Engineer: What surface does this 93-residue minibinder cover on its target, a DUF5615 family PIN-like protein from Rhodobacterales?

Target: MNLFFDECVSAGAAVHFRDTTAHATCHTRDINMSGATDTEVLAYCIAFDHTLITVNGKDFRKLCGKPDQMHPGLIIVPSVSKARQILSIEAALALISKEAPPETPQDWMVNRVVEVNFQGLVTHAELPKDGTYL

Starting binder: SEIRRRIKDVVLEIYNAYKEKFKSKEANEIMINFFRVNYRTYKKILRMPDARERLEKLYEILKEFLKELKKAKNDEELVALVEKYMEKIKALA

Analyst: Its first two helices cover a largely hydrophobic helix face, formed by target A43, Y44, I46, A47 and F48, and neighbouring loops carrying D49, Q69 and M70. Every structure and binding outcome here is computed, and none is measured.

Engineer: Predict how the binder replacement K19Q affects complex formation.

Analyst: It is predicted to leave it about unaffected. Binder K19 forms a salt bridge with target E40, while glutamine finds no lasting partner, so the bridge seems dispensable. The starting design remains the running best.

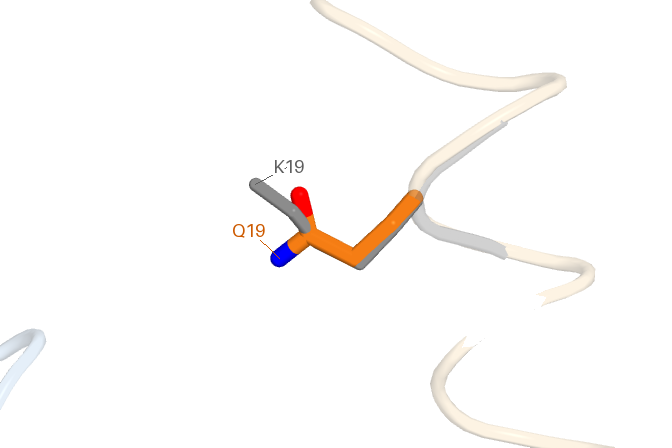
K19Q, with the old binder laid onto the new pose, the old side chain gray and the new orange; target residues, blue elsewhere, are too distant to draw. Dashes in these pictures mark polar contacts in a single prediction; the text follows the consensus of the predictions, so the two can differ.

Engineer: Do Y15A and F35D together push affinity up or down?

Analyst: Down, by prediction, and the mutant has no reliable placement. Binder Y15 rests against target Y44 and F48, and binder F35 against target I46 and A47. Removing one ring and turning the other into a carboxylate probably spoils that hydrophobic fit.

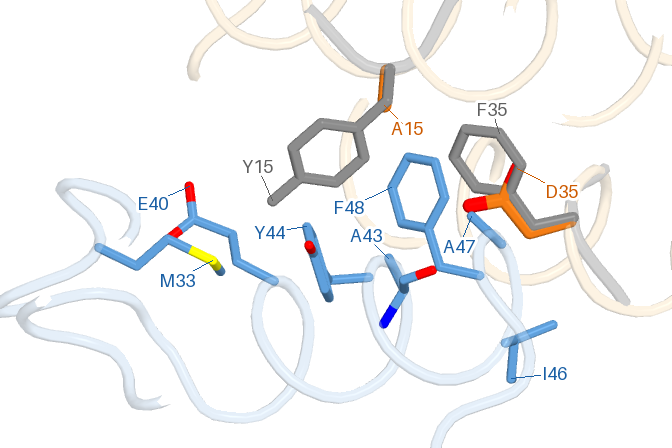
Y15A and F35D laid onto the earlier pose, near target Y44, I46, A47 and F48.

Engineer: Does V11Y with Y15L strengthen the binder's hold?

Analyst: No, predicted binding gets weaker, and the pose is uncertain. Binder V11 sits against target A47, where tyrosine may be too bulky, while leucine at binder 15 offers target Y44 and F48 no ring. Either could be responsible.

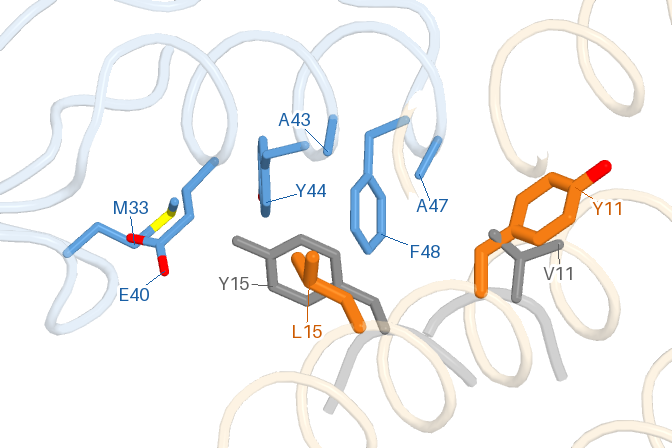
V11Y and Y15L near target Y44, A47 and F48.

Engineer: My colleague thinks the F35L, Y39E mutant binds more poorly than the running best. Is that true?

Analyst: Yes, the prediction agrees, and gives no dependable pose. Binder Y39 lies against target I46, M70 and P72 and hydrogen-bonds to D49, which glutamate might repel. Leucine at binder 35 may also cover target I46 and A47 less fully.

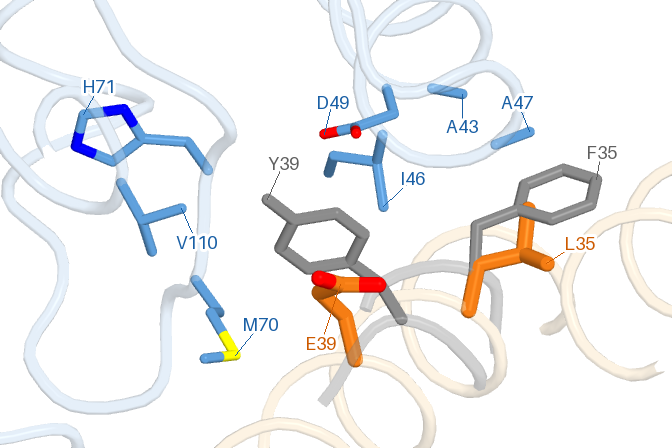
F35L and Y39E near target I46, A47, D49 and M70.

Engineer: What's the verdict on V11W with Y39H?

Analyst: Unfavourable, with weaker predicted binding and an unresolved placement. Tryptophan may crowd target A47, and histidine is more polar than tyrosine against target I46 and M70. The two effects cannot be separated.

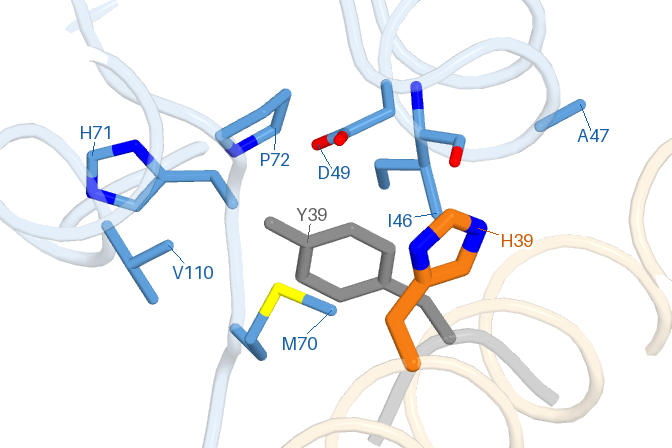
Y39H near target I46, D49, M70 and P72.

Engineer: Predict the effect of Y15F with I32F on complex formation.

Analyst: Little change is expected, so neither is kept. Binder F15 still meets target Y44 and F48, suggesting the hydroxyl is unnecessary. Binder F32 keeps isoleucine's contacts with target T39, L42 and A43 but loses I46, and binder N28 now touches target E40.

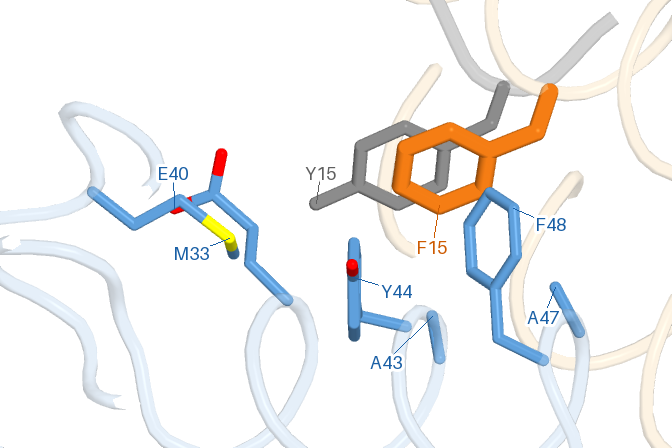
Y15F near target Y44 and F48.

Engineer: Does N33T move affinity up or down?

Analyst: Neither direction, going by the prediction. Binder N33 only grazes target Q69 and threonine makes no stable contact, so little seems at stake.

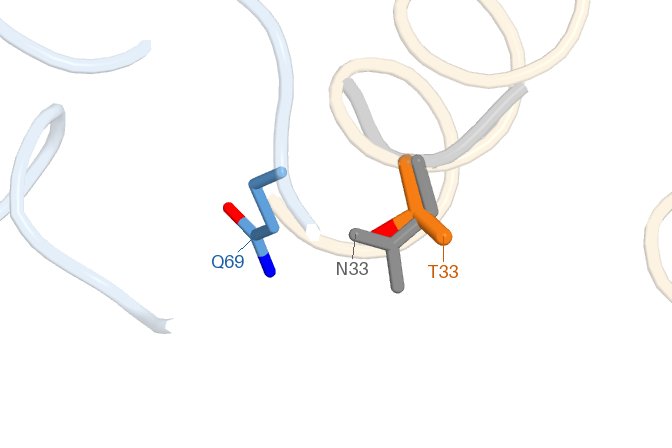
N33T near target Q69.

Engineer: Does I32F with E87A tighten the hold?

Analyst: No, modelled binding stays roughly where it was. Phenylalanine covers target T39, L42, A43 and I46 just as isoleucine does, so either hydrophobic side chain seems adequate. Binder position 87, on the fourth helix, engages the target in neither form.

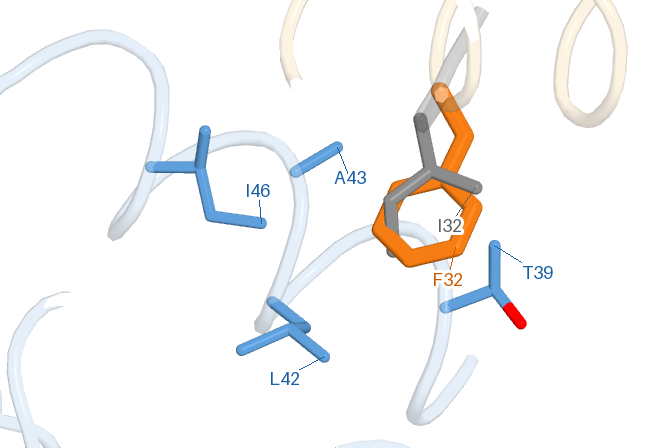
I32F near target T39, L42, A43 and I46.

Engineer: Is my colleague right that the Y15N, F35I mutant binds more poorly?

Analyst: Yes, as computed, with no trustworthy pose. Asparagine puts a small polar group where a ring met target Y44 and F48, and branched isoleucine may fit target I46 and A47 less well. The starting design is still the running best.

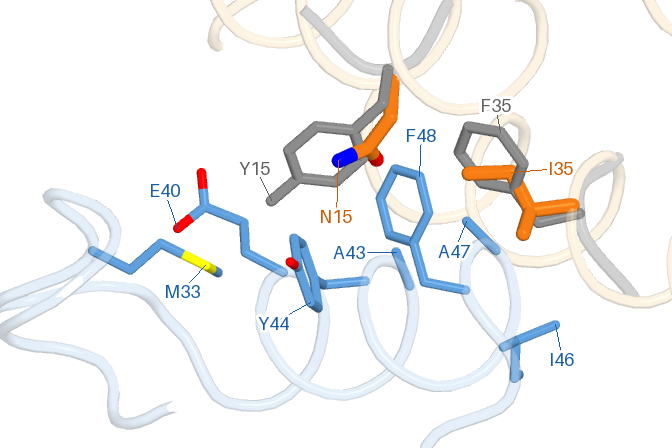
Y15N and F35I laid onto the earlier pose, near target Y44, I46, A47 and F48.

Engineer: What's the verdict on K8Y with Y15W?

Analyst: Favourable: predicted binding improves greatly, making this the running best. Binder K8 has no steady partner, but Y8 reaches target F48, as binder V11 now does too. Binder W15 keeps target Y44 and F48 and adds A43 and A47. Broader hydrophobic burial probably outweighs the lost hydrogen bond from binder Y39 to target D49, though neither replacement can take sole credit.

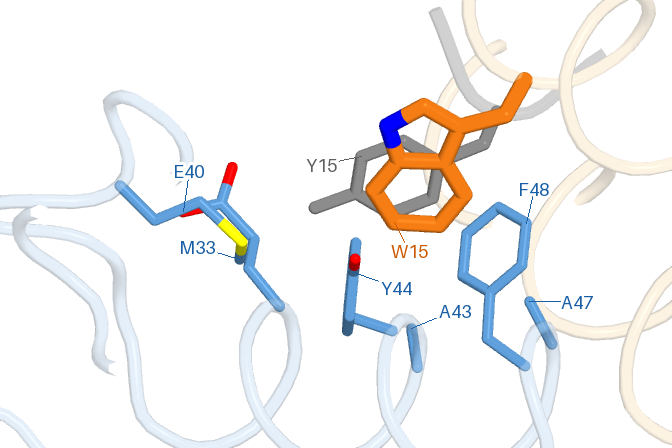
Y15W near target A43, Y44, A47 and F48.

Engineer: Predict what Y39A with K43S does to that new complex.

Analyst: Its formation is predicted to be strongly disfavoured, with no settled pose. Binder Y39 covers target I46, D49 and the loop from M70 to P72, while binder K43 touches target M70 and forms salt bridges with D49 and D107. The short replacements presumably give up both packing and charge pairing.

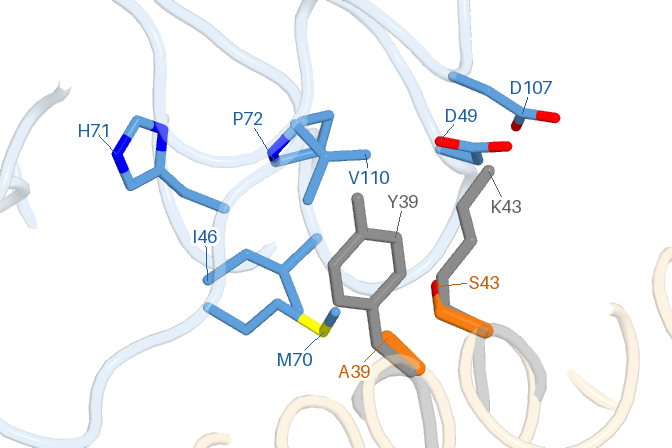
Y39A and K43S laid onto the earlier pose, near target I46, D49, M70 and D107.

Engineer: Does W15V alone push affinity up or down?

Analyst: Far down, the prediction says, and the binder has no clear placement. Valine probably cannot span target A43, Y44, A47 and F48 as the indole does. This single replacement marks binder position 15 as a likely anchor.

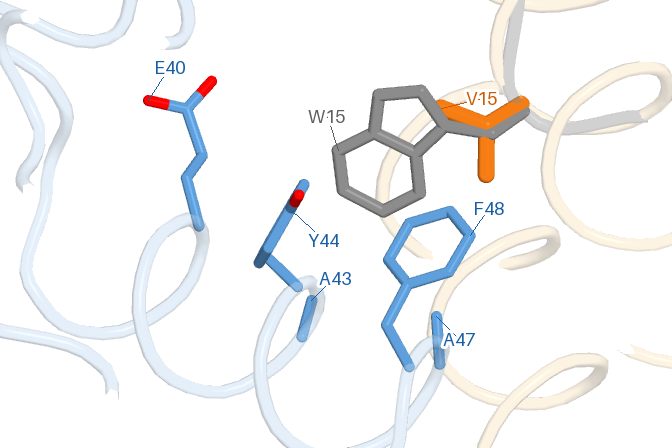
W15V laid onto the earlier pose, near target A43, Y44, A47 and F48.

Engineer: Does Y8I with W15V strengthen the hold over the running best?

Analyst: No, predicted binding gets much weaker, again without a reliable pose. Both binder rings that meet target F48 are gone. Since W15V is already so costly, this says little about isoleucine at binder 8.

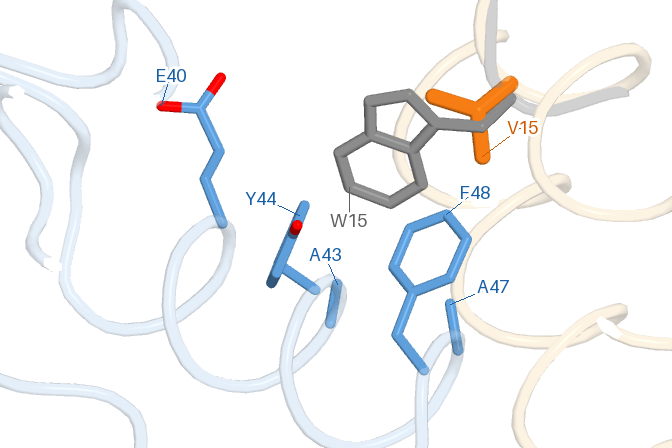
W15V in the double mutant, laid onto the earlier pose near target Y44 and F48.

Engineer: My colleague expects the W15M, I32H mutant to bind more poorly. Does it?

Analyst: Yes, far more poorly by prediction, and in a different pose. Binder M15 touches target A43, I46 and A47 but loses Y44 and F48. Binder position 32 leaves target A43 for M70, H71 and P72. Losing the indole may unseat the binder, though histidine could contribute.

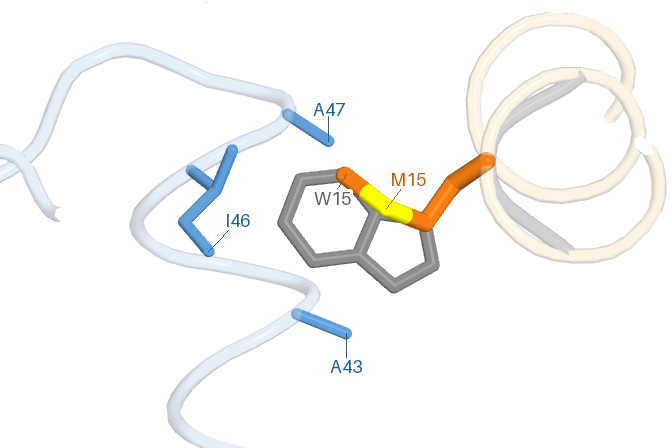
W15M, with the old binder laid onto the new pose, near target A43, I46 and A47.

Engineer: What's the verdict on Y39L?

Analyst: Favourable: computed binding improves, and this becomes the running best. Leucine retains target I46, D49 and M70 while releasing H71 and P72. Binder R36 trades its hydrogen bond to target Q69 for one to the backbone of M70, also packing against that residue, and binder K43 gains target V110. A compact hydrophobic side chain may let its neighbours settle closer.

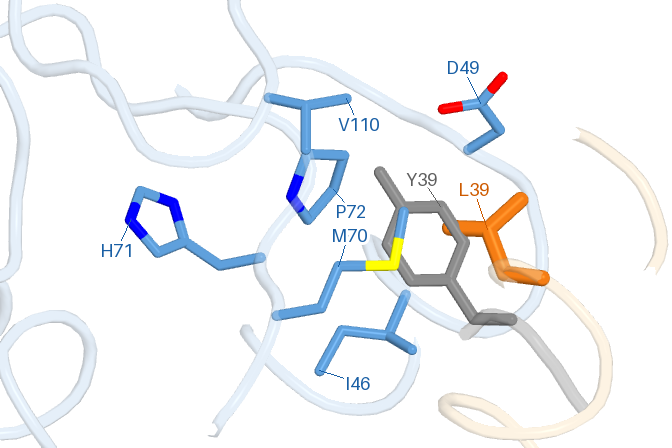
Y39L near target I46, D49, M70 and V110.

Engineer: Predict the effect of R36A with K44L on complex formation.

Analyst: It is predicted to be favoured, so both join the running best. Binder A36 loses arginine's hydrogen bond and only brushes target I46, Q69 and M70, and binder R40 also leaves target M70. However, binder L44 reaches target L134, where lysine had no steady contact. Binder R47 meets that leucine too, and binder I32 picks up target T39. Burying the target's terminal leucine plausibly helps, but neither replacement is tested alone.

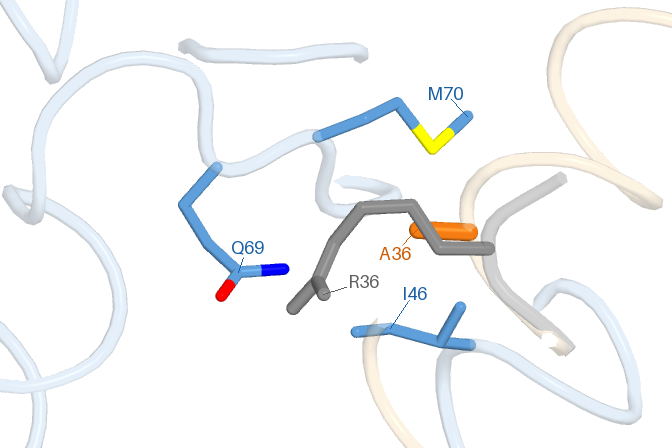
R36A near target I46, Q69 and M70.

Engineer: Do E29Q and L44V push affinity up or down?

Analyst: Neither, it seems from the prediction, so the running best stands. Binder Q29 hydrogen-bonds to target K66, which glutamate only skims, yet no net gain appears. Binder V44 keeps leucine's contact with target L134.

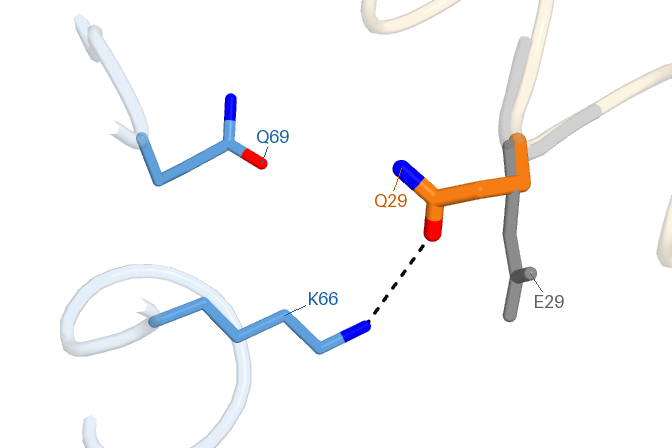
E29Q near target K66 and Q69.

Engineer: Which design is best overall?

Analyst: The one carrying K8Y, Y15W, R36A, Y39L and K44L. It is predicted to bind far better than the start, with a confidently modelled interface.

Final binder: SEIRRRIYDVVLEIWNAYKEKFKSKEANEIMINFFAVNLRTYKLILRMPDARERLEKLYEILKEFLKELKKAKNDEELVALVEKYMEKIKALA

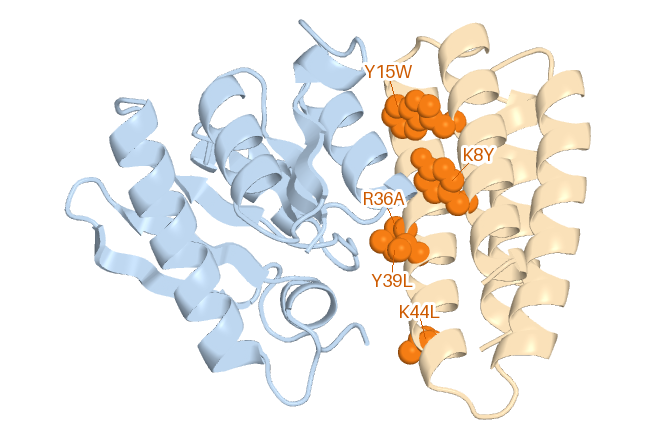
The final complex, with the target pale blue, the binder pale orange and side chains that differ from the start as orange spheres.

Engineer: What does this target want from a binder?

Analyst: The predictions favour aromatic cover for the target helix from A43 to F48. Binder W15 spans it, with binder Y8, V11 and L12 gathered around target F48. On the binder's second helix, they favour isoleucine or phenylalanine at 32, F35 over target I46 and A47, and leucine at 39 against target I46 and M70.

Further along, the favoured design pairs binder K43 with target D49 and D107, and binder R47 with target E103 and D107, while leucine or valine at binder 44 meets target L134. Polar contacts from binder 19, 29 and 36 appear optional.

The clearest thing to avoid is a non-aromatic side chain at binder 15. On the evidence of paired replacements only, the predictions also disfavour bulky rings at binder 11, giving up binder F35, a tiny or polar residue in place of tyrosine at binder 39, and removing the positive charge at binder 43.